# Mutating a minibinder against an Algoriphagus receiver domain protein

The target was a response regulator receiver domain-containing protein from Algoriphagus.

Target sequence: MRFQFYKIISAKSKFIWLVNSVWFYALATIFGSIVTPQRMKRILIIEDDLLISSLVQFRLKKDGYETLLAQDGNAGIDAINTEYLDMIITDVMIPYKNGIEIIHHARNTKPEIPIIVLSSLGEEEKIVLEAFNLGVSDFIPKPFNPNELAIRVKRIFKS

Starting binder sequence: SIAAYKRQLAQIIADYKRDRPEQKRRKRARGESTADDAPDDDEEIESISNTLYPLLELQMEVKRAVGGTPEGQALLAEALAVTQAIMAADSN

Co-folded model of the target and the binder:
């Protein structure tokens, strides 16, 4: 197998070497020399604002969480249906399906999953009440401190 | 105003650039003198808050006040690029 790492020096050969290295690593993982029974917590982030979503992903990855991003409500619903998730963090104002629709869907498909709502000022009291009735775990007003978000996530996972 | 927001963004960048080398010097000096663990995650996390939170506040204010203008949209794009650059640099 080491023979293939030294085969040819060209752009095409560098690609073949890279692909073979990936296959070698994948085979070693499959045969269990690196396999761990523990898995990372997986958090779905439903947020259309790239700065906000990037901040949330960046901060949560620092704590060792795996993050998934959905930039609209339809992508959020699809991820809830198809992915194993430990938590949902959702904005209320997102394209196609709003955050309340997402919370309602999550309660029908993953009834015990913790949900954090990122809220804005204005009409949020009515929406906050509805989300309370659907059993969300927390509300975090925007703008928020990324460190405070991370503390609240950690606290929910420990409870 | 657009000019005020541009100055605010420049100040956030300047503060980040000034503070980051000093934080690295403190980490190195502490590690060399005590031979203990690296500076804890709380100091690095606080640095992230000191930079990223003001960027988020600025972005929301710009979006609210001038987001409907081409100049406002350009500033939002610049703020996003700065945010991404800071996060990329800190990840490595």
């Amino acid at each position: 197998m080491r023979f293939q790492f030294y085969k040819i020096i060209s752009a095409k050969s560098k690609f073949i070497w890279l692909v073979n290295s990936v296959w070698f690593y994948a085979l070693a993982t499959i045969f269990g020399s690196i396999v761990t029974p523990q898995r990372m917590k997986r958090i779905l982030i439903i947020e259309d604002d790239l700065l906000i979503s990037s901040l949330v992903q960046f901060r949560l990855k620092k704590d060792g969480y795996e993050t998934l991003l959905a930039q609209d409500g339809n992508a959020g619903i699809d991820a809830i249906n198809t992915e194993y998730l430990d938590m949902i963090i959702t904005d209320v104002m997102i394209p196609y399906k709003n955050g309340i629709e997402i919370i309602h869907h999550a309660r029908n498909t993953k009834p015990e999953i913790p949900i954090i709502v990122l809220s804005s000022l204005g009409e949020e009291e009515k929406i906050v009440l509805e989300a309370f009735n659907l059993g969300v775990s927390d509300f975090i007003p925007k703008p928020f401190n990324p460190n405070e978000l991370a503390i609240r996530v950690k606290r929910i996972f420990k409870s | 105003s657009i000019a005020a927001y541009k100055r605010q963004l420049a100040q956030i960048i300047a503060d980040y650039k000034r503070d980051r080398p000093e934080q690295k010097r403190r980490k190195r000096a502490r590690g060399e003198s005590t031979a203990d663990d690296a500076p804890d995650d709380d100091e690095e996390i606080e640095s992230i808050s000191n930079t990223l939170y003001p960027l988020l506040e600025l972005q929301m204010e710009v979006k609210r006040a001038v987001g409907g203008t081409p100049e406002g949209q350009a500033l939002l794009a610049e703020a996003l690029a700065v945010t991404q650059a800071i996060m990329a640099a800190d990840s490595n």

All structures and binding outcomes below were computed predictions, not laboratory measurements.

1. The starting binder served as the reference, the best design so far. L55->Y changed a leucine in its second helix that only grazed target L51. When the mutation was introduced, predicted binding weakened sharply. The variant could not be placed reliably on the target, and the leucine's slight contact did not explain so large a loss.

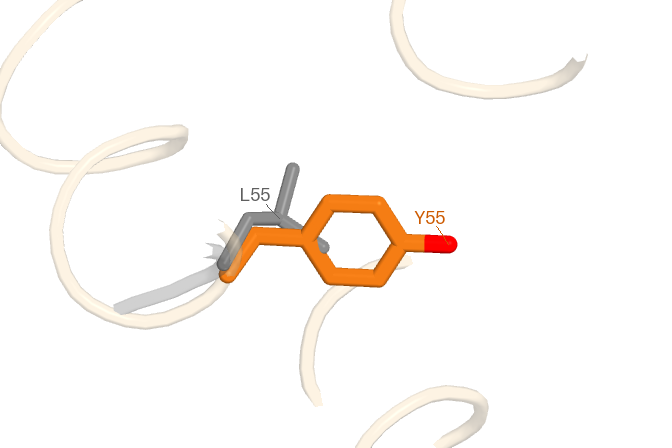
Binder L55->Y, with the old side chain in gray and the new in orange; target residues, blue in close-ups, were too distant to be drawn. Dashes in these pictures mark polar contacts in a single prediction; only those that persist from model to model count as bonds in the text.

2. M87->V shortened a methionine in the binder's third helix that lay against target S54, L55 and F58. Under this mutation, the modelled interface became much weaker, and no dependable binding arrangement emerged. This design may have relied on methionine's reach to cover that part of the target helix.

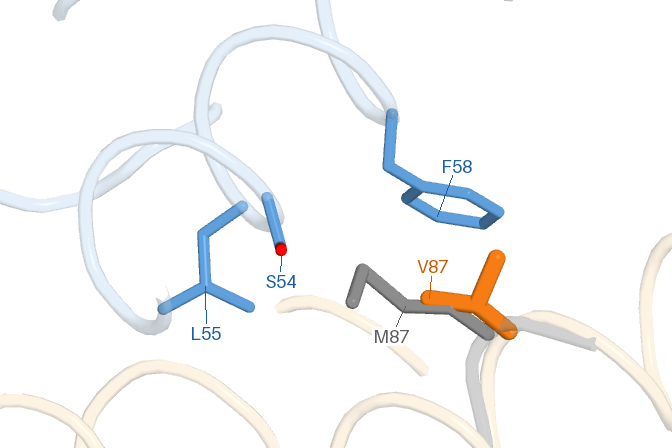
Binder M87->V beside target S54, L55 and F58.

3. M87->D replaced the same methionine, resting on target S54, L55 and F58, with aspartate. With this mutation, the binder was predicted to rank far below the reference. Its new contacts were uncertain, but a short, charged side chain would probably pay heavily for shedding water beside leucine and phenylalanine.

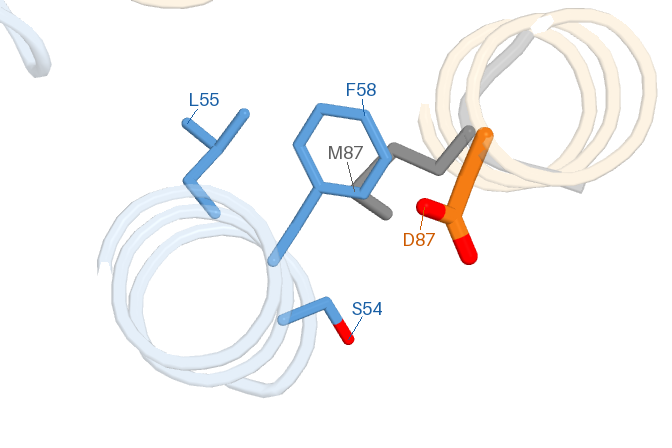
Binder M87->D laid onto the reference's pose, with target S54, L55 and F58.

4. M87->R put a long, positively charged side chain where the binder's methionine met target S54, L55 and F58. When it came to arginine, predicted binding got much worse, with no trustworthy placement on the target. Length alone was apparently insufficient, and the charge may have suited neither the nonpolar patch nor nearby target R59 and K62.

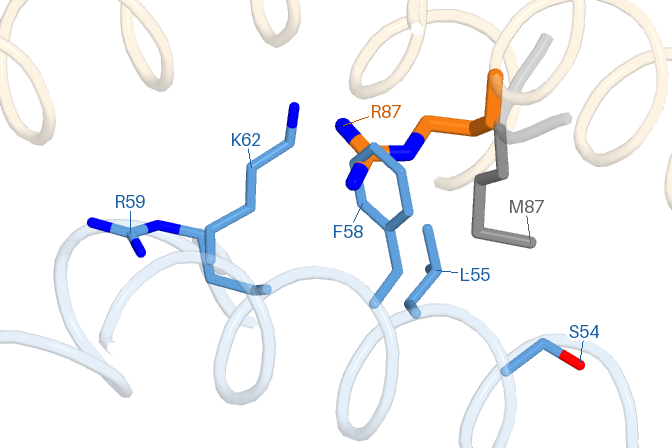
Binder M87->R laid onto the reference's pose, with target S54, L55, F58, R59 and K62.

5. L52->I exchanged a leucine in the binder's second helix, nestled against target L55 and F58, for its isomer. The computed verdict was a large loss, and the bound arrangement was unresolved. Isoleucine is also hydrophobic but branches closer to the backbone, so shape probably mattered here.

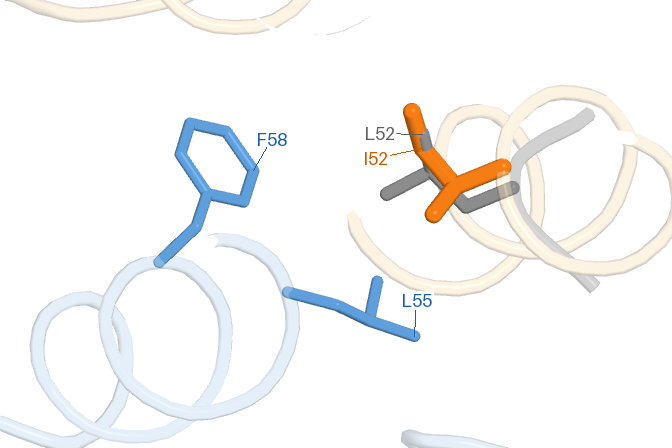
Binder L52->I beside target L55 and F58.

6. I45->D placed an acid in the binder's second helix, where isoleucine had leaned on target R59. Once it was introduced, predicted binding weakened. No reliable complex emerged to support a salt bridge with the arginine. Isoleucine may have been using the arginine's hydrocarbon stem, a surface that aspartate would cover poorly.

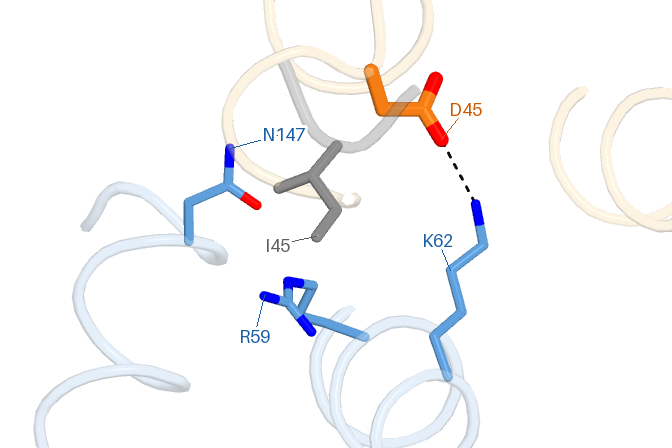
Binder I45->D beside target R59, K62 and N147.

7. M60->I altered a methionine in the binder's second helix that rested on the target loop at K142 and P143. Under this mutation, the predicted interface became far weaker, and new contacts could not be assigned. The shorter, stiffer isoleucine probably could not follow the loop's surface. The starting binder remained the reference.

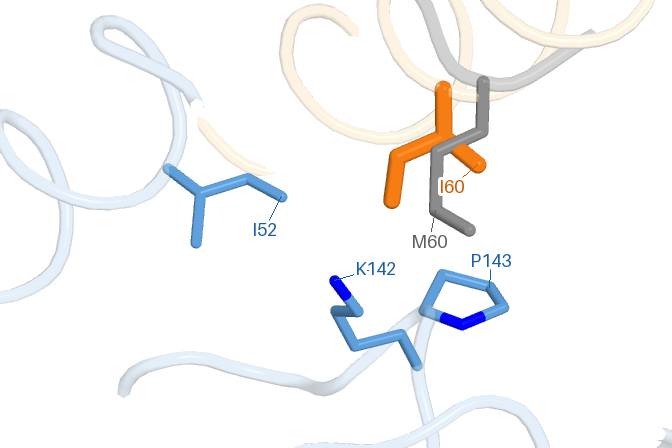
Binder M60->I beside target I52, K142 and P143.

8. D90->N neutralized an aspartate in the binder's third helix that touched target F58 and formed a salt bridge with target K62. With this mutation, the binder was predicted to rank far above the reference, and it became the new reference. N90 kept the F58 contact and made a backbone hydrogen bond with K62, while binder Y53 gained contact with target P146. Exposed salt bridges often contribute little, and a neutral amide may have been easier to seat beside an aromatic ring.

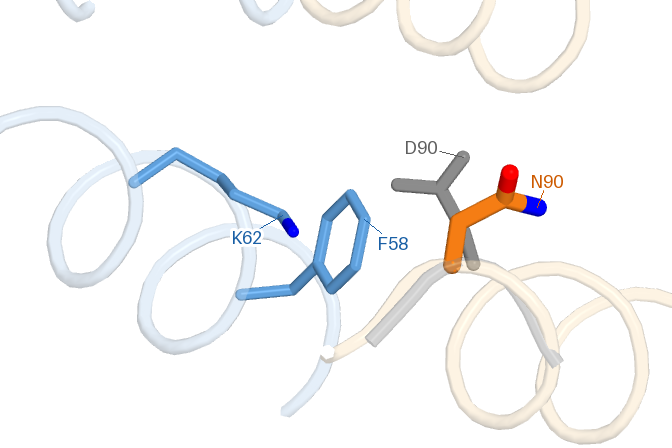
Binder D90->N beside target F58 and K62.

9. E46->R reversed a charge in the binder's second helix, where glutamate lay against target N147 and shared a backbone hydrogen bond with it. Here, predicted binding stayed about where it was, and the mutation was not kept. Arginine only brushed N147, which suggested that the glutamate's contacts had contributed little.

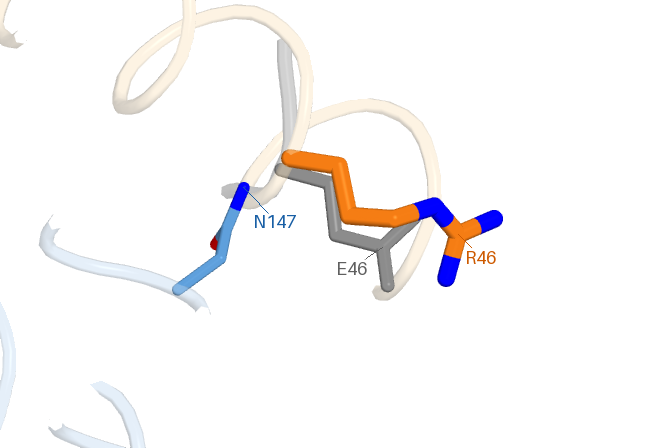
Binder E46->R beside target N147.

10. I48->V trimmed one carbon from an isoleucine in the binder's second helix that touched target F58. The computed verdict was neutral, and the reference kept isoleucine. Valine still reached F58, so the extra carbon appeared dispensable.

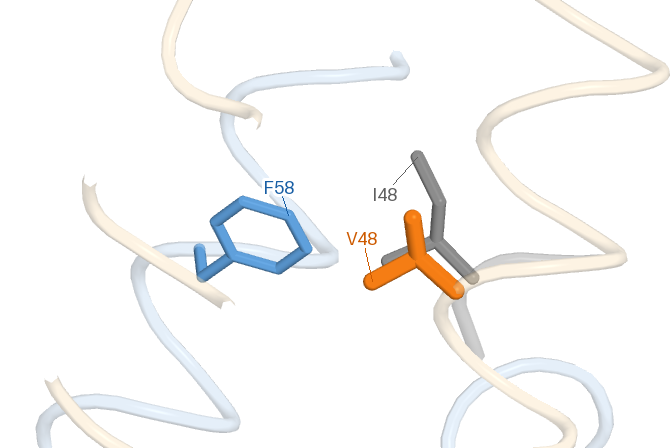
Binder I48->V beside target F58.

11. M87->F gave an aromatic ring to the binder position whose methionine, in this reference, met target S54 and F58. When it was introduced, predicted binding fell steeply, leaving no convincing complex. Phenylalanine preserved the nonpolar character, but its broad, rigid ring probably fitted poorly against the target helix.

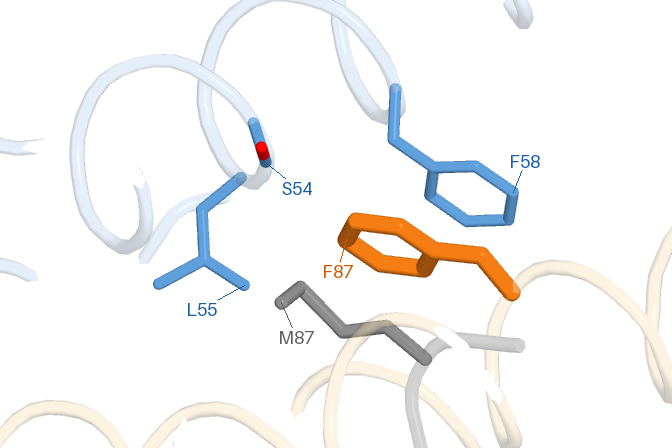
Binder M87->F beside target S54, L55 and F58.

12. Y53->G removed a side chain in the binder's second helix that spread across target P143, F144, N145 and P146. Under this mutation, the modelled interface became much weaker, and the binder's placement was uncertain. Glycine gave up a broad packing surface and may also have loosened the helix. Tyrosine was retained.

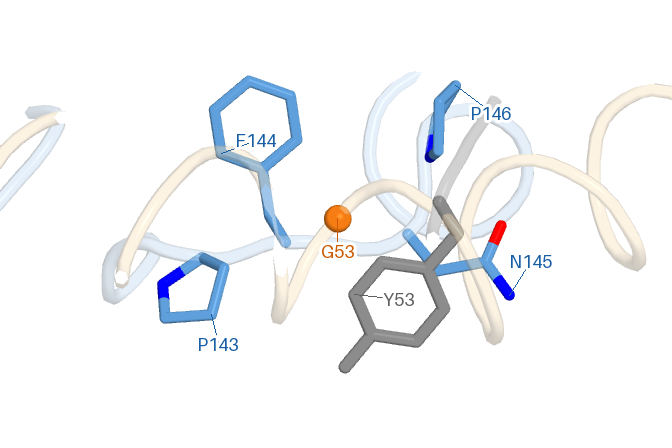
Binder Y53->G laid onto the reference's pose, with target P143, F144, N145 and P146.

13. D40->L changed an aspartate in a binder loop that had no consistent contact with the target. With this mutation, the binder's predicted rank was far above the reference, and L40 was carried forward with N90. Leucine only skimmed target K62, while binder S91 gained a backbone hydrogen bond with that lysine. These modest contacts did not fully explain the gain, though removing the charge may have helped the loop settle near the target.

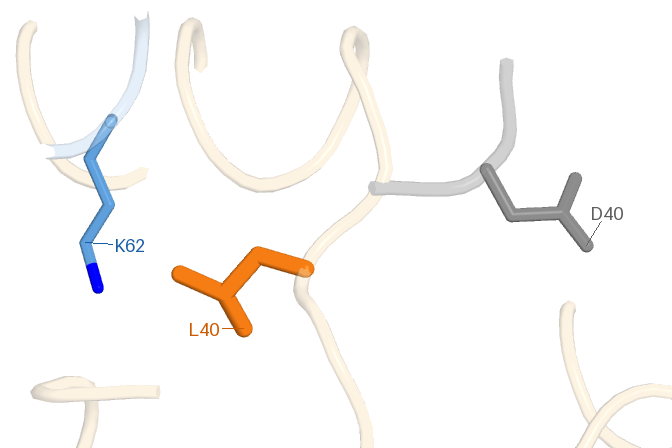
Binder D40->L beside target K62, with the earlier binder laid onto the new pose.

14. E57->A shortened a glutamate in the binder's second helix that sat against target P143. In this case, predicted binding got better, and the mutation joined the reference. Alanine preserved the P143 contact. It probably helped by removing a charge beside the nonpolar proline ring, by stabilizing the helix, or both.

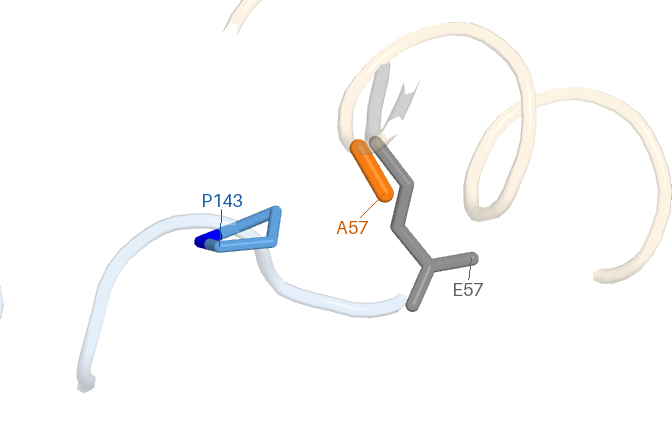
Binder E57->A beside target P143.

15. M87->V was tried again, now in a binder carrying L40, A57 and N90, whose methionine contacted target S54, L55 and F58. The computed verdict was neutral, and the reference kept methionine. Valine touched only F58. Binder L40 settled against target K62, binder S49 gained a hydrogen bond to target N147, and binder L56 reached target I52, while binder S91 and N92 lost their backbone hydrogen bonds with target K62. The same mutation had been very costly in trial 2, so the intervening mutations together may have made the interface less dependent on methionine's reach.

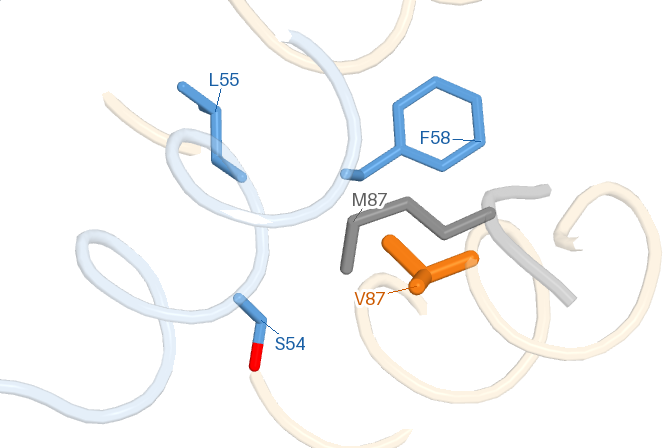
Binder M87->V beside target S54, L55 and F58.

The best design overall came from trial 14. It carried D40->L, E57->A and D90->N, and was predicted to bind far better than the starting binder.

Final binder sequence: SIAAYKRQLAQIIADYKRDRPEQKRRKRARGESTADDAPLDDEEIESISNTLYPLLALQMEVKRAVGGTPEGQALLAEALAVTQAIMAANSN

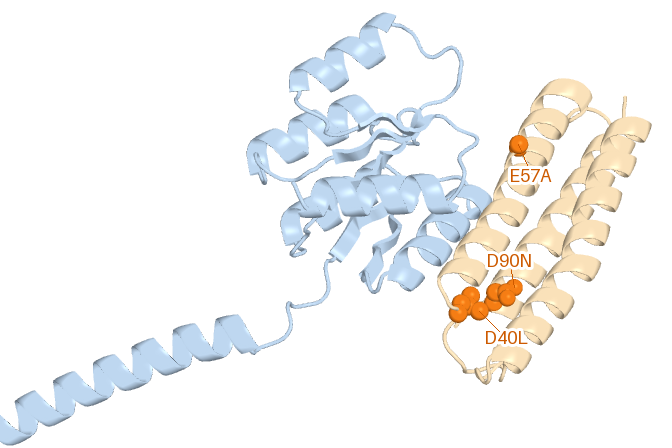
The whole final complex, with the target in pale blue, the binder in pale orange and the side chains that differ from the start as orange spheres.

The predictions favored a binder that laid well-fitted, largely nonpolar side chains across the target's L51, L55 and F58 and its K142 to N145 loop. On the binder, they preferred leucine at 52 and methionine at 60 over isoleucine, and a broad tyrosine at 53 over glycine. Methionine was the most dependable residue at 87, with valine tolerated only in the improved design. Binder L56 spanned both target surfaces, and binder Q59, L80 and T83 met target L51, although none of these was mutated.

Around that core, the predictions favored uncharged binder residues over acidic ones: leucine at 40, isoleucine at 45, alanine at 57 and asparagine at 90, even at the price of a salt bridge. Binder position 48 accepted isoleucine or valine, and 46 accepted either glutamate or arginine. The changes they disfavored were a charge or a phenylalanine ring at binder position 87, branching near the backbone at 52 or 60, loss of the side chain at 53, aspartate at 45 and tyrosine at 55.